Editing a minibinder against a phage-related protein

A methionine, its greasy side chain set among charged neighbors on a helix, marked the site studied here on a phage-related protein from Actinomycetes. Facing it was a minibinder of 63 residues. All structures and binding outcomes below were computed, not measured.

The target: MGDAWTVIVSPEVADWYRGLKPADRRLVDKMLDMLRALGNQLRMPHSKSLGDGLFELRFSIQQATIAQRITYTFQPQQRIITLTTFRKTKNNERQEVTRARQAKADYEKEIES

The starting binder: MSRREREAERHRRAAARELAADFGPRVGYSLLVEIEDPAVLRSVLRNVREIFGPGRRSASIFQ

The predicted pose of the binder on its target:
């Protein structure tokens, strides 16, 4: 167990994952394992800071035809909380980042109570 | 290069080989080269061995 990071999968990410073909599930497993191993040391091109403690994990699925993102944030005790997932298109980043910030805020409010 | 630096580089290369099976050799090494703090590097190298080393496979998010 040691120093590995704990990745907590949100309902949205879990539901999306369950719909993936086996090859894509294996790829997502590898990307999450990369995040478990490197945690806050993971950088571009695999992770990008979106500001205010929000990050996105970056990869491609369906034989590299779909640019996929999983958003996440850090919590104490080396925990990584996944939030949303989306397919990156030309014009959806602003909307998806806003949605992820709301999911982060909702999560933080829930654990405060 | 000091003895500590040579040892760290050997460990970095070994961990990069573990990652290369999943991501290719260039990606595996690049993930580790920017880690400058020796304590952080040791932690990451330990994690890589546990998660990607022999007898360990990528797991489903539900296992």
């Amino acid at each position: 167990m040691g120093d590995a990071w704990t990745v907590i999968v949100s309902p949205e990410v879990a539901d999306w994952y369950r719909g993936l073909k086996p090859a894509d599930r294996r790829l997502v497993d590898k990307m999450l394992d990369m995040l478990r191993a490197l945690g806050n040391q993971l950088r571009m091109p695999h992770s990008k800071s979106l500001g205010d403690g929000l990050f996105e994990l970056r990869f491609s699925i369906q034989q590299a035809t779909i640019a996929q993102r999983i958003t996440y944030t850090f919590q104490p005790q080396q925990r990584i909380i996944t939030l949303t997932t989306f397919r990156k298109t030309k014009n959806n980043e602003r909307q998806e980042v806003t949605r992820a910030r709301q999911a982060k805020a909702d999560y933080e409010k829930e654990i405060e109570s | 290069m000091s003895r500590r630096e040579r040892e760290a580089e050997r460990h970095r290369r070994a961990a990069a080989r573990e990652l290369a099976a999943d991501f290719g050799p260039r990606v595996g090494y690049s993930l580790l080269v920017e880690i400058e703090d020796p304590a952080v590097l040791r932690s990451v190298l330990r994690n890589v061995r546990e998660i990607f080393g022999p007898g360990r496979r990528s797991a489903s998010i539900f296992q």

That methionine was the target's Met34, and the binder's Phe23, Leu31 and Phe52 gathered around it. Each variant was made from the best design so far, called the template.

The first variant put tyrosine in place of Ile35, which lay against target Gln41, and tryptophan in place of Phe62, which touched target Ala14, Tyr17 and Arg18. It behaved in the prediction as a severely compromised binder. No reliable bound arrangement emerged. Either larger side chain may have crowded its loop's contact with the target.

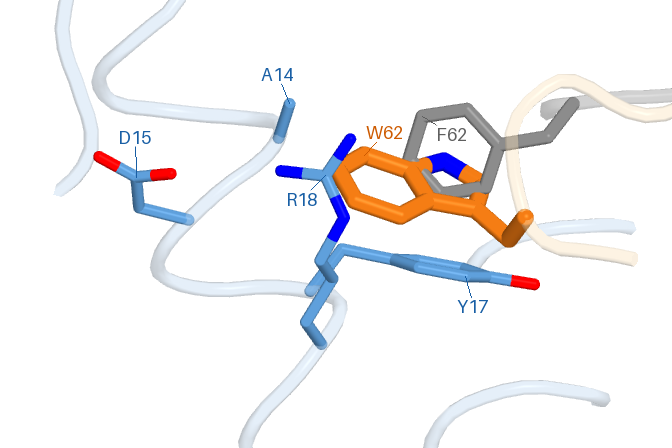
Tryptophan in place of Phe62, overlaid on the template's pose, with the old side chain gray, the new one orange and target Ala14, Asp15, Tyr17 and Arg18 blue. Each close-up shows one of several predicted models, with close polar atoms joined by dashes; the description keeps to bonds found in a majority of the models.

Next came lysine in place of Asn47, a third-helix residue that hydrogen-bonded to the target backbone at Asp3, Ala4 and Ala37. With this edit, the binder was predicted to fall far short of the template. Its placement became uncertain, perhaps because a long, charged chain could not fit where a short amide had nestled.

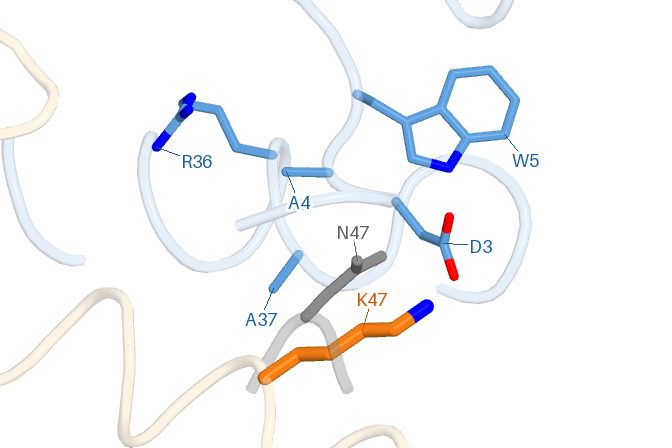
Lysine in place of Asn47, near target Asp3, Ala4 and Ala37.

Threonine in place of Val40 altered a third-helix contact with target Gln41. The edit was a large improvement for predicted binding, and it entered the template. Thr40 touched the same glutamine, so that contact does not explain the gain. Possibly a hydroxyl on a valine-shaped side chain better suited this polar neighbor.

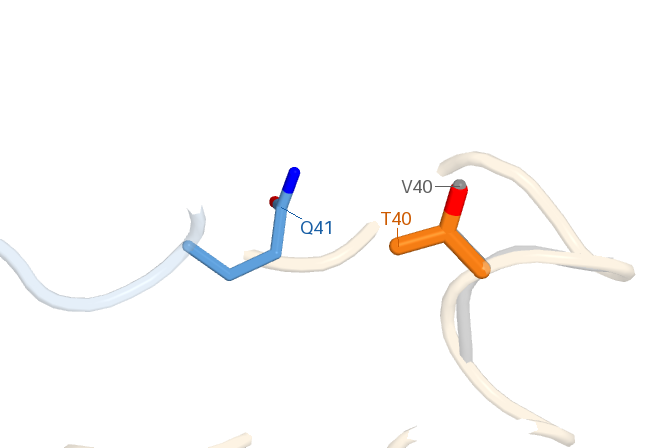
Threonine in place of Val40, beside target Gln41.

Tyrosine in place of Val27, which grazed target His46, came with phenylalanine in place of Asn47, the link to the target backbone. The pair appeared to impair modelled binding badly, leaving no convincing complex. A phenyl ring cannot make asparagine's hydrogen bonds, though the tyrosine may also have hurt.

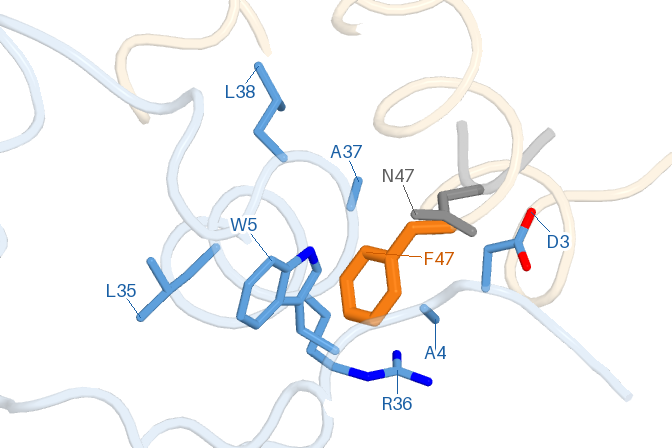
Phenylalanine in place of Asn47, overlaid on the template's pose near target Asp3, Ala4 and Ala37.

In the binder's tail, isoleucine went in place of Ser60 and leucine in place of Phe62. The serine had hydrogen-bonded to target Tyr17 and Asp29, while the ring had covered target Val9, Val13, Ala14, Tyr17 and Leu32. This variant was expected to bind far less tightly than the template. It could not be placed reliably, plausibly because it gave up both a hydroxyl and a broad hydrophobic face.

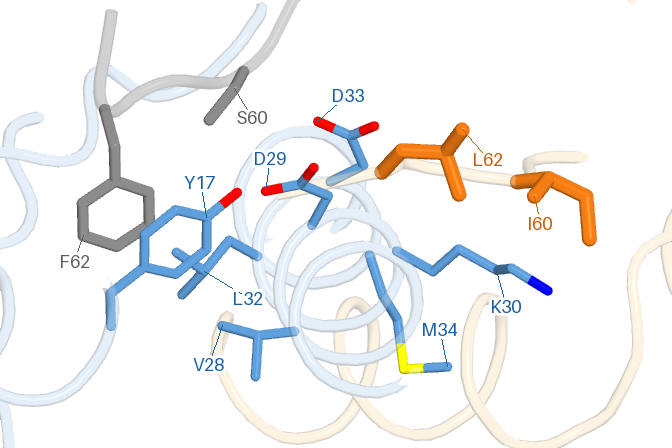
Isoleucine in place of Ser60 and leucine in place of Phe62, overlaid on the template's pose near target Tyr17, Asp29 and Leu32.

Glutamate in place of Asp22, which leaned on target Lys30, was paired with histidine in place of Arg46, the salt-bridge partner of target Asp3. Against the template, computed binding was much weaker. Glu22 only brushed Lys30, and His46 met target Gly2. The salt bridge vanished and binder Ser43 also let go of Asp3, suggesting that a shorter, mostly neutral histidine held that acid poorly, although neither edit was tested alone.

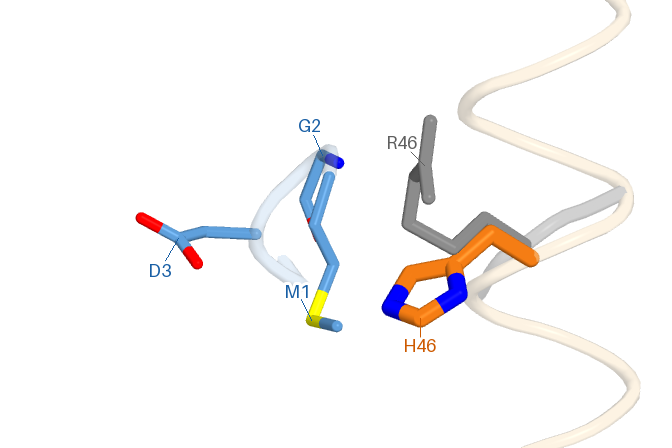
Histidine in place of Arg46, near target Met1, Gly2 and Asp3.

Another variant had methionine in place of Leu31, which touched target Met34 and His46 from the second helix, and isoleucine in place of Val44, which touched target Leu38. It was modelled as a much poorer binder. Binder Met31 lay instead against target Leu38, Leu42 and Arg43, while Ile44 reached target Leu38 and Gln41. Both edits kept hydrophobic character, so shape probably mattered.

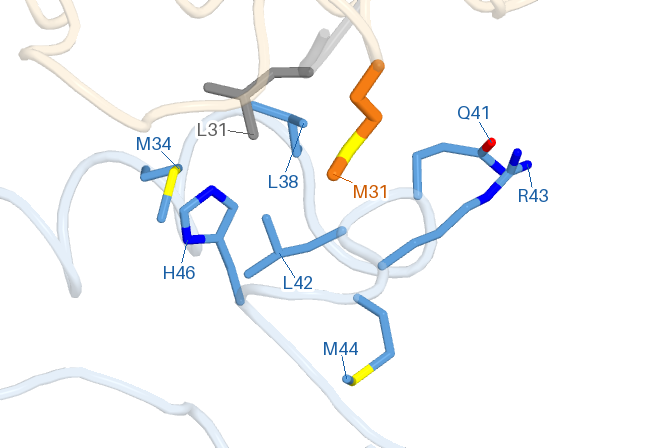
Methionine in place of Leu31, among target Met34, Leu38, Leu42, Arg43 and His46.

Histidine went in place of Phe23, which rested on target Lys30 and Met34, and phenylalanine in place of Ile51, which rested on target Asp33, Arg36 and Ala37. With both, the binder was predicted to underperform the template by a wide margin. No dependable pose was found. A polar ring beside methionine, or extra bulk against the target helix, could have been responsible.

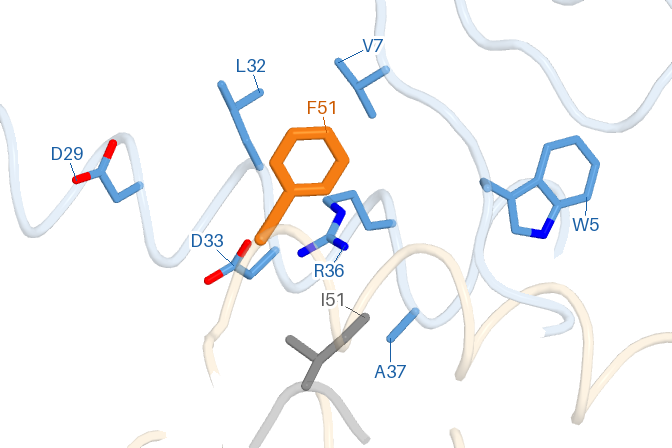
Phenylalanine in place of Ile51, overlaid on the template's pose near target Asp33, Arg36 and Ala37.

Glutamine in place of Leu31 made the neighbor of target Met34 and His46 polar. It was a major setback for predicted binding. Gln31 hydrogen-bonded to the target backbone at Arg43 and Met44 but left Met34, and binder Ser43 lost target Asp3. The new hydrogen bonds apparently could not repay the loss of a well-fitted hydrophobic contact.

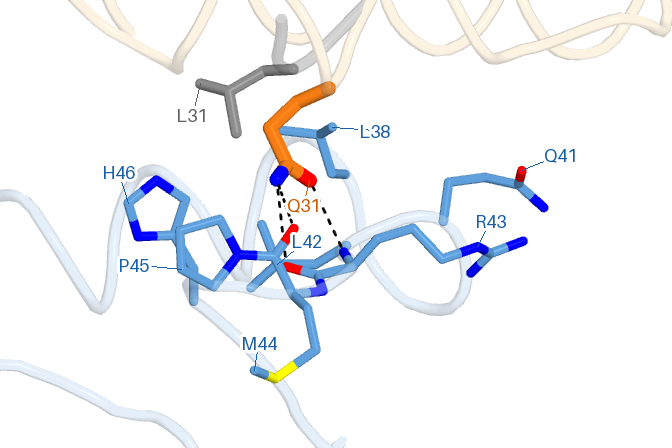
Glutamine in place of Leu31, near target Leu42, Arg43, Met44 and His46.

Glutamine in place of Asp22 removed a first-helix acid that lay against target Lys30. This appeared to impair computed binding sharply, and the binder had no clear resting place. Attraction to the lysine may have mattered. So may length, since the earlier glutamate variant kept the charge and also fared badly, albeit with a second edit.

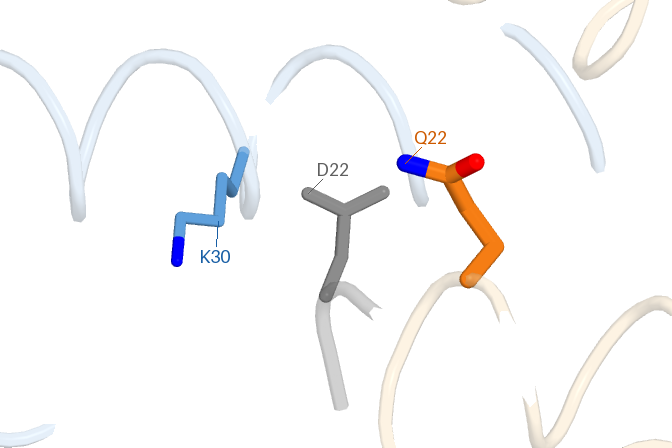
Glutamine in place of Asp22, overlaid on the template's pose beside target Lys30.

Leucine in place of His11 and glutamate in place of Val33 changed first- and second-helix residues with no lasting target contact. The variant was predicted to bind more tightly, and it became the template. Neither new residue engaged the target, but binder Asp22 gained a backbone hydrogen bond with target Lys30. In the tail, Ile61 picked up target Tyr17 while Phe62 left target Leu32. The benefit was presumably indirect, perhaps because both new residues favor helices.

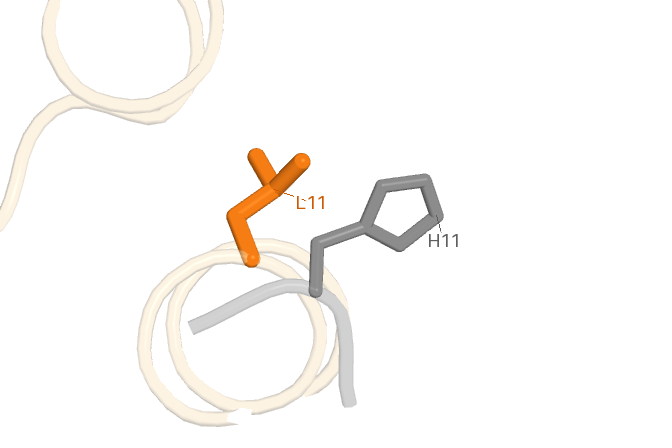
Leucine in place of His11, with no target residue close enough to draw.

Alanine in place of Ser43, which hydrogen-bonded to target Asp3, accompanied aspartate in place of Asn47, which bonded to the nearby target backbone. Predicted binding was far weaker than the template's, with no trustworthy pose. Removing a hydroxyl and adding negative charge probably made a poor setting for Asp3.

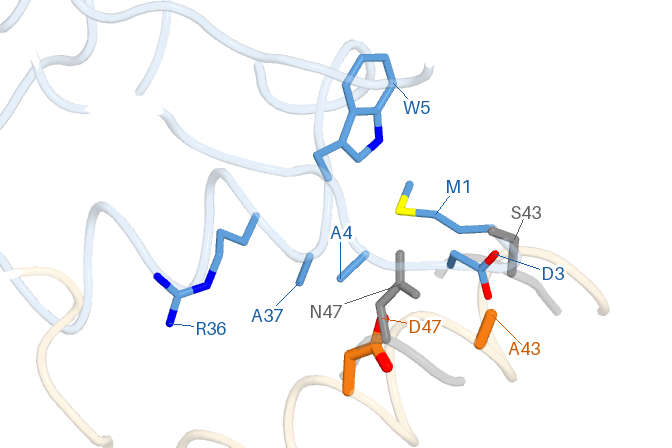
Alanine in place of Ser43 and aspartate in place of Asn47, near target Asp3, Ala4 and Ala37.

Aspartate went in place of Phe23, the ring on target Lys30 and Met34, and leucine in place of Ala59, which skimmed target Asp29, Asp33 and Arg36. The variant behaved as a badly compromised binder in the model. Asp23 scarcely reached Lys30, and Leu59 only grazed Arg36. Binder Asp22 traded its backbone bond with Lys30 for a salt bridge, which seemingly could not offset the lost packing, including Ile61's on target Tyr17.

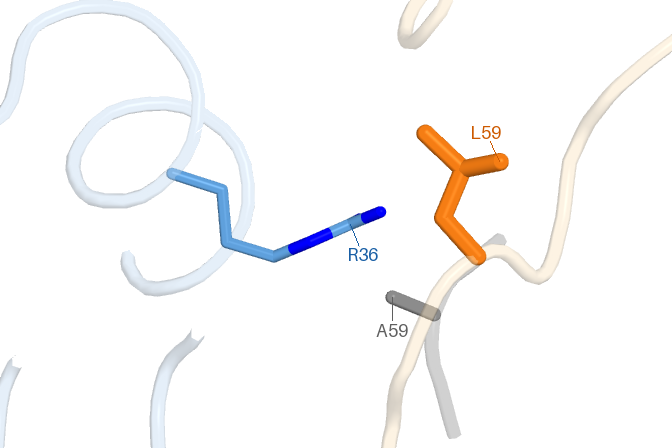
Leucine in place of Ala59 beside target Arg36, with the template overlaid on the variant's pose.

Leucine in place of Glu18 and glutamate in place of Arg26 involved helical positions with no regular hold on the target. With these edits, the binder was predicted to outbind the template, and both were kept. The new side chains stayed off the interface. In the tail, however, Ser60 gained a hydrogen bond to target Asp29, and Ile61 exchanged target Tyr17 for Val7 and Arg36. A better-seated tail may have helped, though how these edits moved it is unclear.

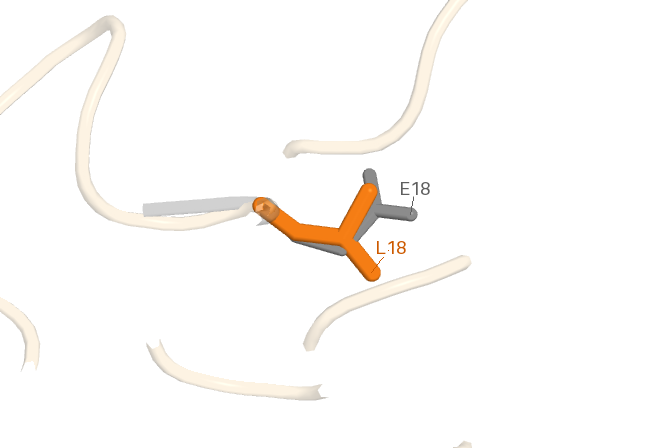
Leucine in place of Glu18, with no target residue near enough to show.

Tyrosine in place of Phe23 added a hydroxyl to the ring on target Lys30 and Met34, while aspartate in place of Ser43 changed a partner of target Asp3. Together they were a large setback for modelled binding. The binder sat differently, with Tyr23 leaving Met34 to touch target Leu27, Lys30 and Met31 and hydrogen-bond to His46. Asp43 made no stable contact. The hydroxyl's need for a partner and repulsion between the acids may both have contributed.

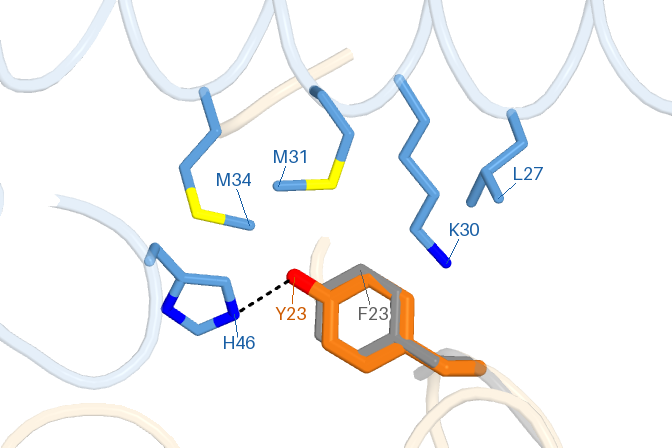
Tyrosine in place of Phe23 among target Leu27, Lys30, Met31, Met34 and His46, with the template overlaid on the variant's pose.

Aspartate in place of Asn47 was then tried alone, where the amide had bonded to the backbone of target Asp3, Ala4 and Ala37. It greatly impaired predicted binding. Of those bonds, Asp47 kept only that to Ala4, and binder Ser43 and Arg46 both lost Asp3. Aspartate has asparagine's shape, but its charged side chain cannot donate hydrogen bonds and likely repelled the target's acid.

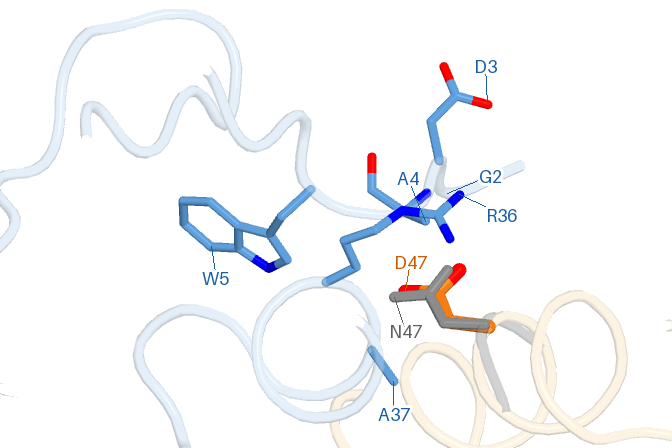
Aspartate in place of Asn47, near target Asp3, Ala4 and Ala37.

Methionine in place of Phe23, the contact for target Lys30 and Met34, came with lysine in place of Ser60, the hydrogen-bond partner of target Tyr17 and Asp29. This variant was expected to bind much less tightly than the template. Met23 kept Lys30 but missed Met34, and Lys60 found no steady partner. Flexible chains seemed poor substitutes for a flat ring and a short hydroxyl, though the blame could not be divided.

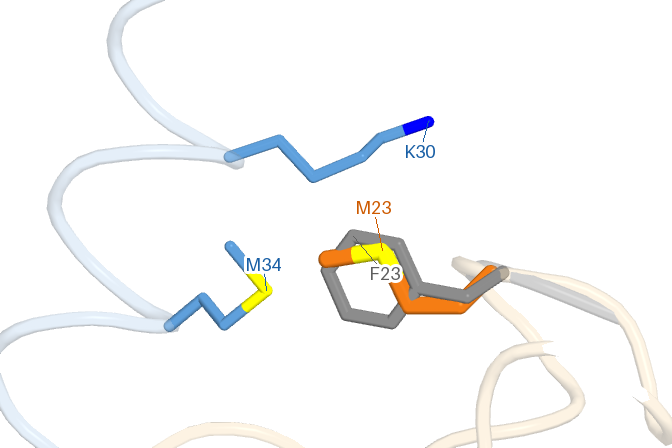
Methionine in place of Phe23, beside target Lys30 and Met34.

Asparagine went in place of Arg46, which formed the salt bridge to target Asp3, and glycine in place of Asn47, which held the target backbone. Computed binding was about equivalent, and the template stayed unchanged. Gly47 made only faint contact, but Asn46 hydrogen-bonded to Asp3, binder Glu50 bonded to the backbone of target Ala4, and binder Val44 reached target Gln41. Glycine may have left room for neighbors to compensate, without the bulk or charge of the other replacements.

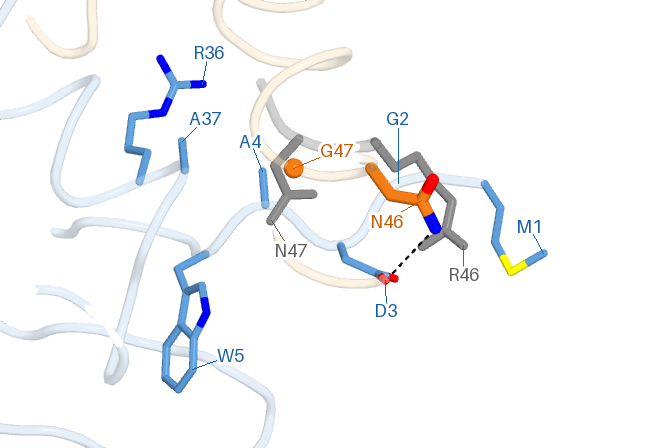
Asparagine in place of Arg46 and glycine in place of Asn47, near target Asp3, Ala4 and Ala37.

Valine in place of Leu31, which by now touched target Met34, Leu38 and His46, was combined with asparagine in place of Ile35, which touched target Gln41. The prediction showed a heavily compromised binder. Asn35 hydrogen-bonded to Gln41, while Val31 kept Leu38 and His46 but lost Met34. Every replacement for Leu31 shared that loss, making it a likely contributor.

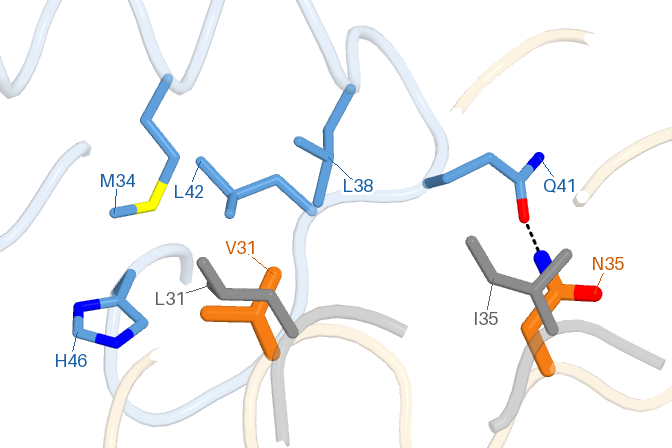
Valine in place of Leu31 and asparagine in place of Ile35, near target Met34, Leu38, Gln41 and His46.

The best design overall was: MSRREREAERLRRAAARLLAADFGPEVGYSLLEEIEDPATLRSVLRNVREIFGPGRRSASIFQ

It carried threonine in place of Val40, leucines in place of His11 and Glu18, and glutamates in place of Arg26 and Val33. Its interface was modelled with confidence, and its predicted binding was far better than the starting binder's.

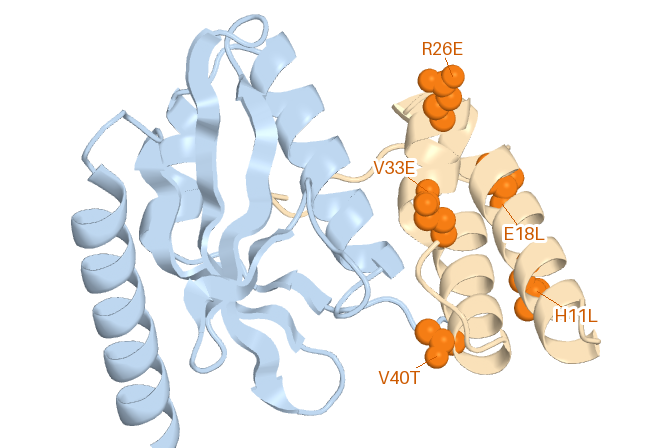
The final complex, with the target pale blue, the binder pale orange and side chains that differ from the start as orange spheres.

The predictions favored a binder that covered target Met34 with closely fitted hydrophobic side chains: phenylalanine at 23 and leucine at 31, alongside the never-edited Phe52. Binder Ile35, Val44 and Ile51 extended that surface, though they were changed only in pairs. Around it, the models preferred aspartate at 22 beside target Lys30 and threonine at 40 beside target Gln41.

Near target Asp3, they favored hydrogen-bond donors, supplied by binder Ser43, Arg46 and Asn47, although asparagine at 46 with glycine at 47 did about as well. In the tail, they favored a small hydroxyl at 60 for target Tyr17 and Asp29, followed by Ile61 and Phe62 on the adjoining hydrophobic patch. The changes to avoid were acids near target Asp3, bulk at binder position 47, and anything that gave up packing on target Met34, even for a new hydrogen bond. Apart from Thr40, the predicted gains came from helical positions outside the interface.